Engineer: The target is a nuclear transport factor 2 family protein from Bacteroidota: MKIYFILLYCCLAGKAGLAQTDKEKVNLACLNYIEGFYEGDTTKLIRSLQPTLYKFGYYKNKDTGKYEADGHMTYRQALDYATRVLQSKRFAKPDAPKNVEVLNISNTTAAAKITAWWGTDYILLSKQQEKWMIEQVLWEGPLAK

The starting design is a 71-residue minibinder: SIEEELDRVSDILAEVLASYGFSAWKADEYMQKARKGEMTEEDFAILRQIFKRAGREEDYREVERVAREMQ

In silico complex, binder last:
Amino acid sequence: MKIYFILLYCCLAGKAGLAQTDKEKVNLACLNYIEGFYEGDTTKLIRSLQPTLYKFGYYKNKDTGKYEADGHMTYRQALDYATRVLQSKRFAKPDAPKNVEVLNISNTTAAAKITAWWGTDYILLSKQQEKWMIEQVLWEGPLAK
Amino acid sequence: SIEEELDRVSDILAEVLASYGFSAWKADEYMQKARKGEMTEEDFAILRQIFKRAGREEDYREVERVAREMQ
């Protein structure tokens, strides 16, 4: 009888801890993603982006009012762009939005939505070697008022 | 120096393109094309129209001058 309660308690505690850890890791990966671009911090991007990143987006053309393709950003281009943010000191303002919404977490895949100063990103993540990292981004901008 | 001119033109592009609904990354794409001497005539035509609407034609002439110097 005592053994059953100990084993059940450990299973419940382990399950609760795992669920919190995955959600916290997904949230942190998304924050590192935002902050990497805000601050020009390639270390944060390396922590959060898979090398096979596929990032694609749409941006509203102010003249036509239509959303147009903004092109594909590779992992290398993301790191190079963040480096140029740092070098030029074109940082995000201190009050720039940094909202992360974890939408769903499965066993090895997850989905999140973020809001940043450039717009809204839908993010797909995978877990590899206990690390949650971003596989795909589909985004739109500018941020709506 | 040419590097100083390229830095100044990059700041102009970043400022003007952000005001006209271009992403910062798209503005960076134009800045990199200028540095590499890879601007096309279509690119110049697009930028010219944007700068004209912004009332920044003088700044466009400077962007064009520097970008063509790299070509």

How does it sit?

Analyst: These structures and binding effects are all model predictions, so experiments could disagree. On the binder's first helix, Asp11 forms a salt bridge with target Arg90, and Ser19 makes a backbone hydrogen bond to target Lys62. In the following loop, Ser23 rests against target Tyr59 and Trp139 and hydrogen-bonds to target Asp70.

On the second helix, Ala24 meets target Trp117, Trp25 lies against target Met73 and Tyr81, and Lys26 touches target Asp70. Asp28 contacts target Tyr81 and pairs with target Arg84, which Gln32 also touches. From the third helix, Arg53 forms a salt bridge with target Asp63.

Engineer: Gln32 to Phe: good idea or bad idea for binding?

Analyst: Bad idea; predicted binding drops sharply. Gln32 lies against target Arg84, and the mutant has no reliable placement. A rigid ring may fit there less easily than a flexible, polar amide.

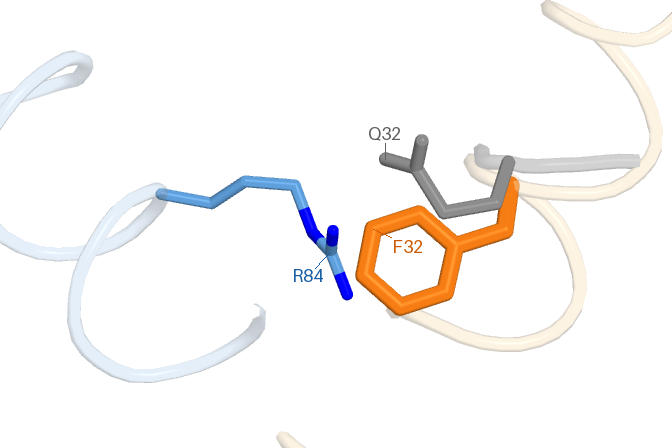
Gln32 to Phe, overlaid on the earlier pose beside target Arg84, with the old side chain gray, the new one orange and the target blue. The close-ups each come from a single predicted structure, whose polar contacts are dashed; the text counts only contacts that most of the models share.

Engineer: Should Leu17 to Phe be avoided?

Analyst: On its own, yes: predicted binding drops. This first-helix leucine has no steady contact with the target, and the mutant's position is uncertain, so contacts don't explain the loss.

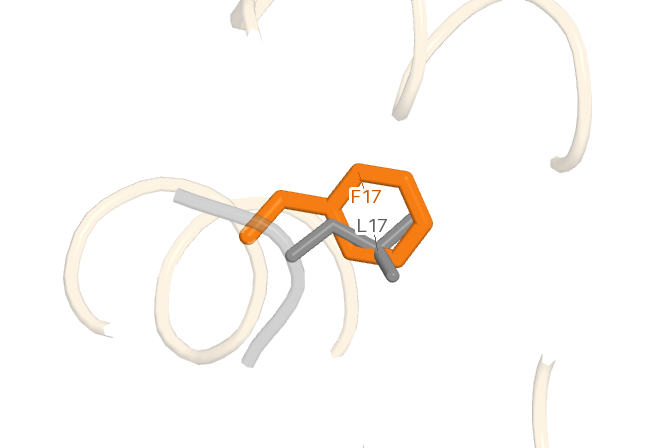
Leu17 to Phe, with no target residue near enough to draw.

Engineer: Would a mutant with Asp11 to Ile, Ala14 to Asp and Lys26 to His bind less well than the working design?

Analyst: Yes, far less well in the prediction, with no dependable pose. Ile cannot keep Asp11's salt bridge to target Arg90, which Ala14 grazes from the same helix. His also offers target Asp70 less positive charge than Lys. Any of the three could contribute.

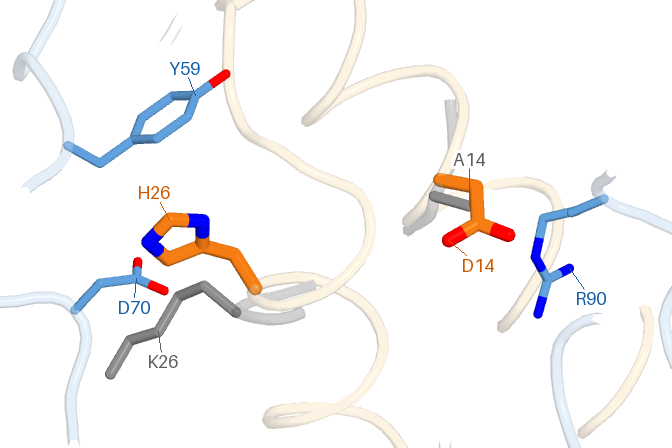
Lys26 to His and Ala14 to Asp, overlaid on the earlier pose with target Tyr59, Asp70 and Arg90.

Engineer: Would you expect Ser19 to Tyr to destabilise the complex?

Analyst: Yes, the modelled complex is greatly destabilised, and its arrangement is unclear. Ser19 bonds to target Lys62 through the backbone, and a bulky ring may prevent that close approach.

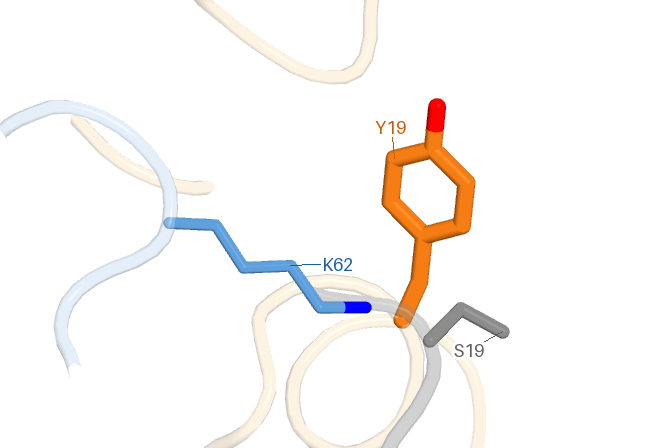
Ser19 to Tyr beside target Lys62.

Engineer: Should I expect Asp11 to Gly to boost binding?

Analyst: No, expect a steep decline. The mutant cannot be placed with confidence. Glycine has no charge to offer target Arg90, and its flexibility may also loosen the first helix.

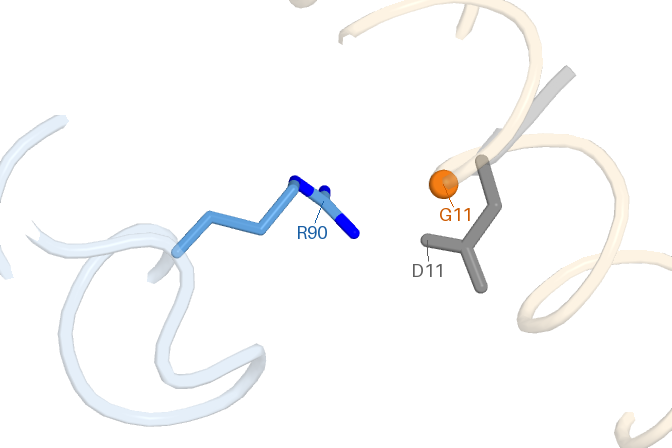
Asp11 to Gly beside target Arg90.

Engineer: Does combining Leu17 to Phe, Tyr20 to Arg and Arg53 to Asn sacrifice binding strength?

Analyst: No, predicted strength improves, and all three enter the working design. At the end of the first helix, Tyr20 only brushes target Lys62. Arg20 makes a backbone-to-backbone hydrogen bond with that lysine, despite their like charges, and a salt bridge with target Asp63. Asn53 replaces Arg53's salt bridge to the same aspartate with a hydrogen bond, while Phe17 makes no steady contact.

Elsewhere, Ser10 gains a hydrogen bond to target Arg90, Trp25 reaches target Gln77, and Ser19 loses its backbone bond. The new arrangement around target Asp63 plausibly helps, but no single substitution can take the credit.

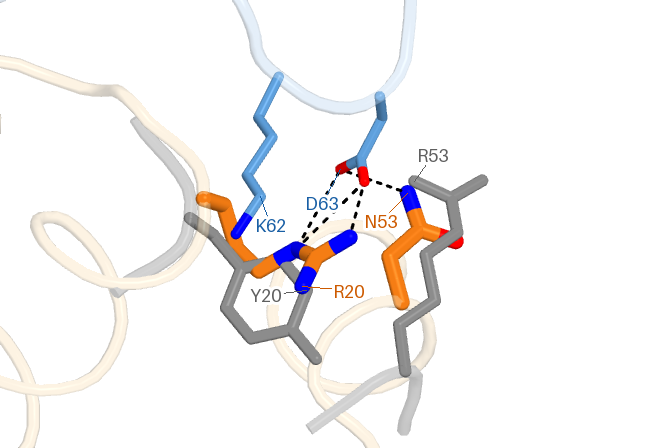
Tyr20 to Arg and Arg53 to Asn with target Lys62 and Asp63.

Engineer: Arg20 to Met, Phe22 to Tyr and Asp28 to Val: good idea or bad?

Analyst: Bad; computed binding falls a long way, and no clear pose emerges. Met and Val cannot form the salt bridges to target Asp63 and Arg84, and Tyr adds a hydroxyl to a loop residue that rests on target Asn61. The lost charges are plausible causes, though the effects aren't separated here.

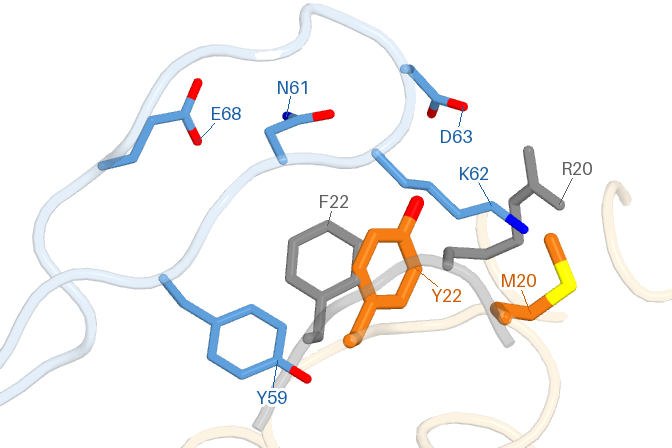
Arg20 to Met and Phe22 to Tyr with target Tyr59, Asn61, Lys62, Asp63 and Glu68.

Engineer: Should the combination of Ala14 to Val, Phe22 to Lys and Phe51 to Ala be avoided?

Analyst: Yes, predicted binding drops heavily, leaving the placement in doubt. Ala14 sits against target Arg90, where Val may crowd, and Lys puts a charge where Phe22 meets target Asn61. Phe51, on the third helix, has no steady target contact, so shrinking it might instead disturb the binder's fold.

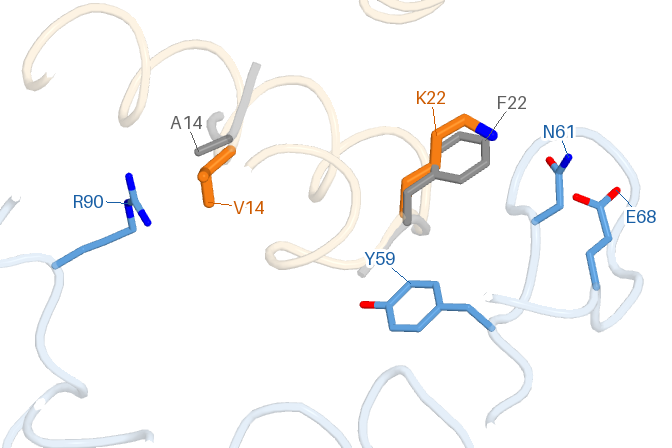
Phe22 to Lys and Ala14 to Val with target Tyr59, Asn61, Glu68 and Arg90.

Engineer: Would Asp28 to Val alone bind less well than the working design?

Analyst: Yes, it is predicted to bind far less well, with no trustworthy pose. Asp28 lies against target Tyr81 and Arg84 and complements the arginine's charge. Valine is uncharged and less suited to a helix, either of which could hurt.

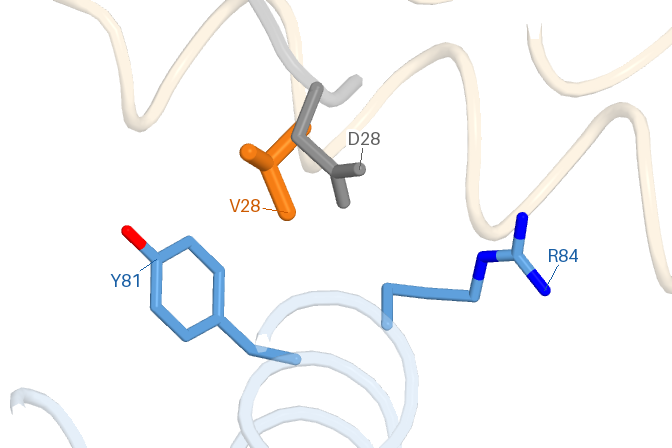
Asp28 to Val with target Tyr81 and Arg84.

Engineer: Would you expect Asp11 to Thr to destabilise the complex?

Analyst: Yes, the modelled complex is less stable. The salt bridge with target Arg90 gives way to a glancing contact, suggesting that a polar group cannot stand in for the negative charge.

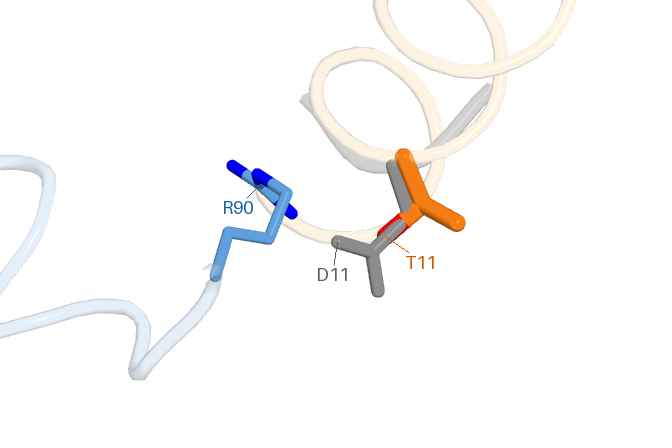
Asp11 to Thr beside target Arg90.

Engineer: Should I expect Glu29 to Gln to boost binding?

Analyst: Yes, a boost is predicted, and Gln29 joins the working design. On the second helix, Glu29 only skims target Asp70, whereas Gln hydrogen-bonds to its backbone. The amide supplies a donor that the carboxylate lacks, and probably also relieves repulsion between two acids.

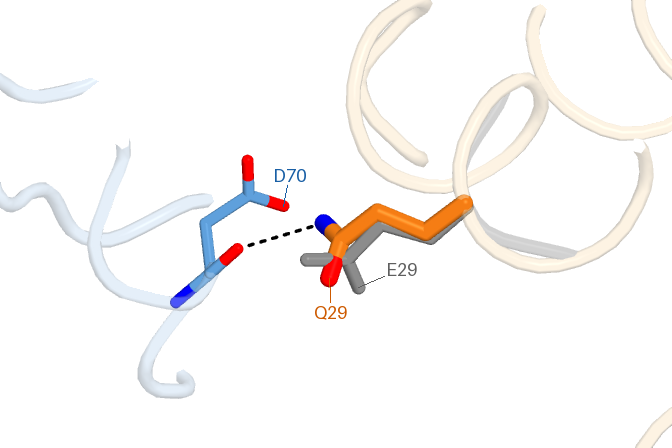
Glu29 to Gln beside target Asp70.

Engineer: Does Gly21 to Trp sacrifice binding strength?

Analyst: Yes, a great deal of predicted strength is lost, and the binder finds no convincing position. This loop glycine lightly touches target Tyr59, Lys60 and Lys62. There may be no room for tryptophan, or the turn may need glycine's backbone freedom.

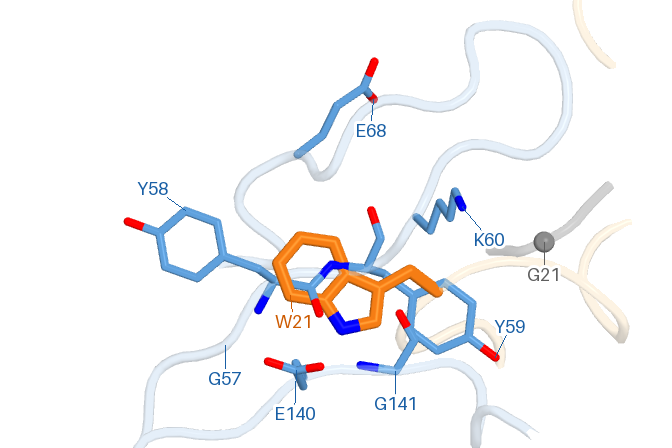
Gly21 to Trp, overlaid on the earlier pose among target residues including Tyr58, Tyr59, Lys60 and Glu68.

Engineer: Lys26 to His by itself: good idea or bad?

Analyst: Bad; predicted affinity plunges, and the pose is unreliable. Lysine's long, positive side chain lies against target Asp70. Histidine is shorter and mostly neutral, so it probably suits that acidic spot poorly.

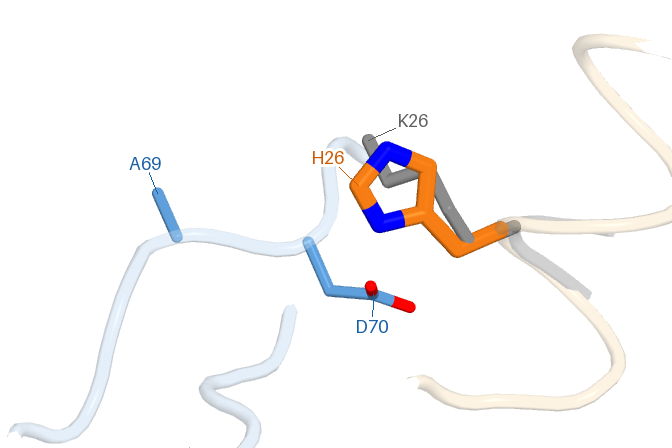
Lys26 to His with target Ala69 and Asp70.

Engineer: Should Ser10 to Glu be avoided?

Analyst: Yes, computed binding drops. This first-helix position trades a hydrogen bond with target Arg90 for packing and a salt bridge, but Asp28 stops packing against target Arg84. The longer side chain may shift the binder, so that an attractive new pair costs more than it brings.

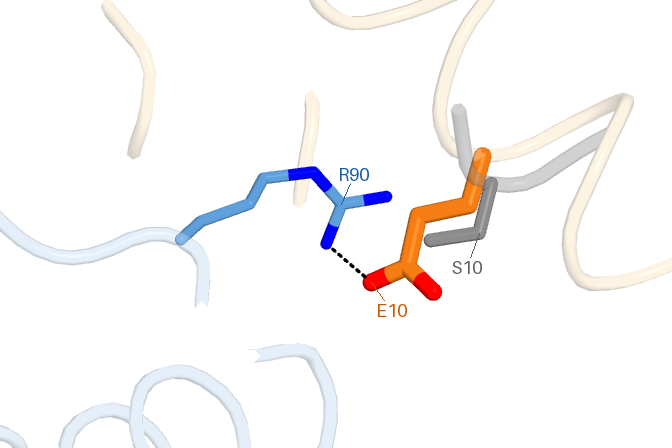
Ser10 to Glu beside target Arg90.

Engineer: Would the Gln29 to Lys mutant bind less well than the working design?

Analyst: No, it is predicted to bind about as well, and Gln29 stays. Lys keeps the hydrogen bond to the backbone of target Asp70, consistent with a donor being useful here. Ala24 and Lys26 lose their packing on target Trp117 and Asp70, respectively, with no evident net cost.

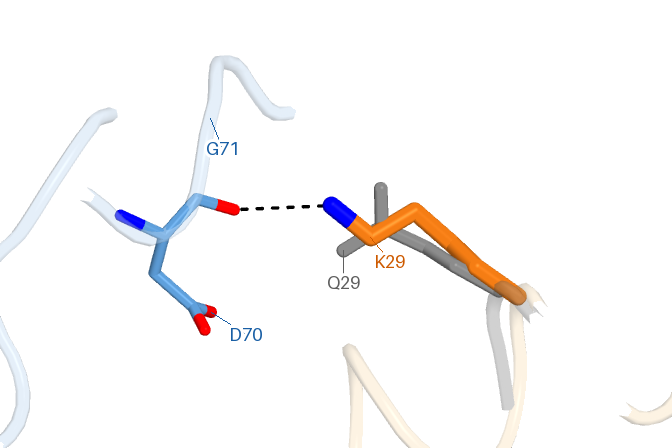
Gln29 to Lys with target Asp70 and Gly71.

Engineer: Would you expect Ser19 to Thr, Lys26 to Val and Asp28 to Ile to destabilise the complex?

Analyst: Yes, severe destabilisation is predicted, with no settled pose. Ser19 now only grazes target Lys62, but the other two substitutions remove the charges facing target Asp70 and Arg84. All three new side chains also branch near the backbone, which may strain the helices.

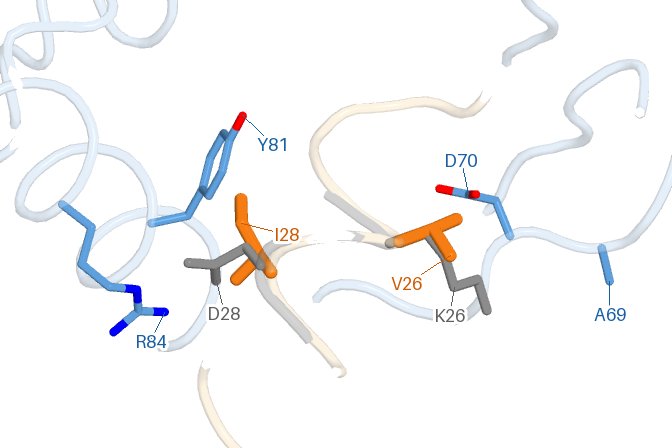
Asp28 to Ile and Lys26 to Val, overlaid on the earlier pose with target Ala69, Asp70, Tyr81 and Arg84.

Engineer: Should I expect a boost from Asp11 to Tyr, Trp25 to Asn and Gln32 to Asp?

Analyst: No, expect a large decline, with the new contacts uncertain. Tyr removes the charge paired with target Arg90, and Asn is probably too small to cover target Met73, Gln77 and Tyr81 as Trp25 does. An acid at position 32, near target Arg84, doesn't rescue the set, though its own effect is unknown.

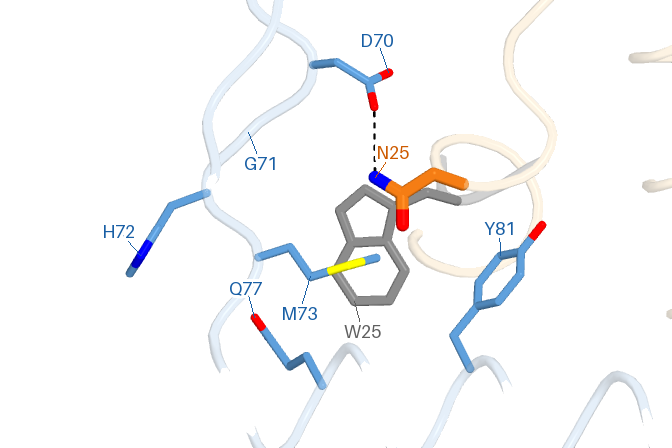
Trp25 to Asn among target residues including His72, Met73, Gln77 and Tyr81.

Engineer: Does Phe22 to Ile sacrifice binding strength?

Analyst: No, predicted strength improves greatly, and Ile22 is carried forward. At this stage, Phe22 only brushes target Tyr59, Asn61 and Glu68. Ile settles against that tyrosine, although Lys26 loses its packing on target Asp70. A compact, branched hydrophobic group seems to fit this strand surface better than a flat ring.

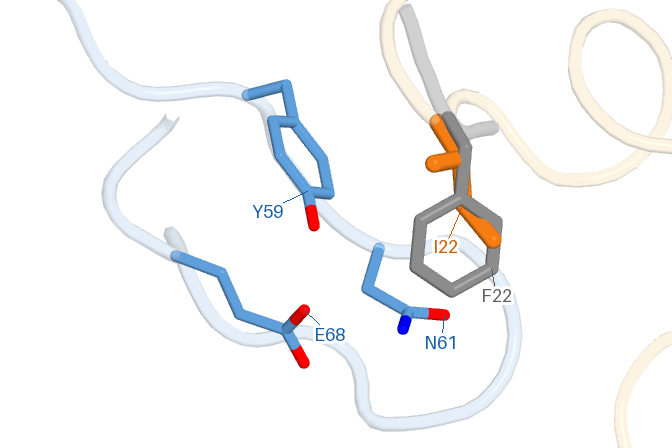
Phe22 to Ile with target Tyr59, Asn61 and Glu68.

Engineer: Ile22 to Phe, Ala24 to Leu and Asp28 to Trp: good idea or bad?

Analyst: Bad; predicted binding drops sharply. Phe22 gives up the close fit with target Tyr59, while Leu24 sits against target Trp117, which Ala24 by now only skims. Trp28 spreads over target Gln77, Asp80, Tyr81 and Arg84, and binder Asp7 takes over the salt bridge to that arginine.

Meanwhile, Ser10 and Arg20 lose their hydrogen bonds to target Arg90 and Lys62, and Trp25 loses a contact with target His72. The added bulk may displace the binder, but the three effects can't be separated.

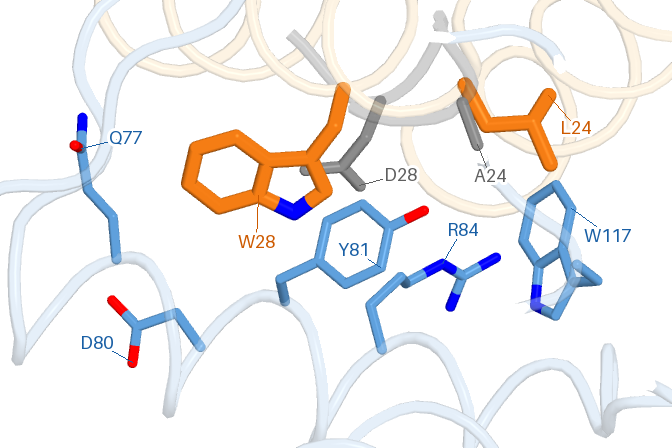
Asp28 to Trp and Ala24 to Leu with target Gln77, Asp80, Tyr81, Arg84 and Trp117.

Engineer: Which design comes out best overall?

Analyst: The one carrying Leu17 to Phe, Tyr20 to Arg, Phe22 to Ile, Glu29 to Gln and Arg53 to Asn. It is predicted to bind far better than the start, with a confidently modelled interface.

Its sequence is: SIEEELDRVSDILAEVFASRGISAWKADQYMQKARKGEMTEEDFAILRQIFKNAGREEDYREVERVAREMQ

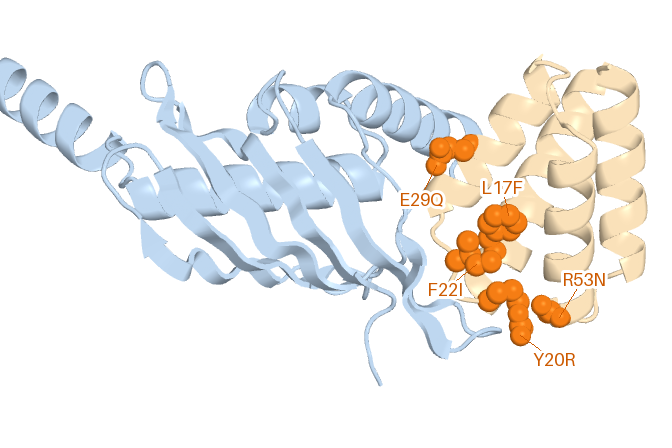
The final complex, with the target pale blue, the binder pale orange and the side chains that differ from the start as orange spheres.

Engineer: So what does this target want from a binder?

Analyst: The predictions favor aspartates at binder positions 11 and 28, facing target Arg90 and Arg84. They favor a compact hydrophobic Ile22 against target Tyr59, and a hydrogen-bond donor, Gln or Lys, over an acid at 29. Lys is preferred to His at 26, where it ends up against target Tyr59. Arg20 and Asn53 give target Asp63 a positive and a polar partner, though they are supported only as a set with Phe17.

Trp25's broad ring covers target His72, Met73, Gln77 and Tyr81, and the small, polar Ser23 fits among target Tyr59, Asp70 and Trp139. Both look worth keeping, although no mutant isolates either.

The predictions disfavor removing either aspartate, lengthening Ser10 to Glu, and putting aromatic bulk in place of Ser19, Gly21 or Gln32. An added contact seems to pay only when the rest of the interface stays largely in place.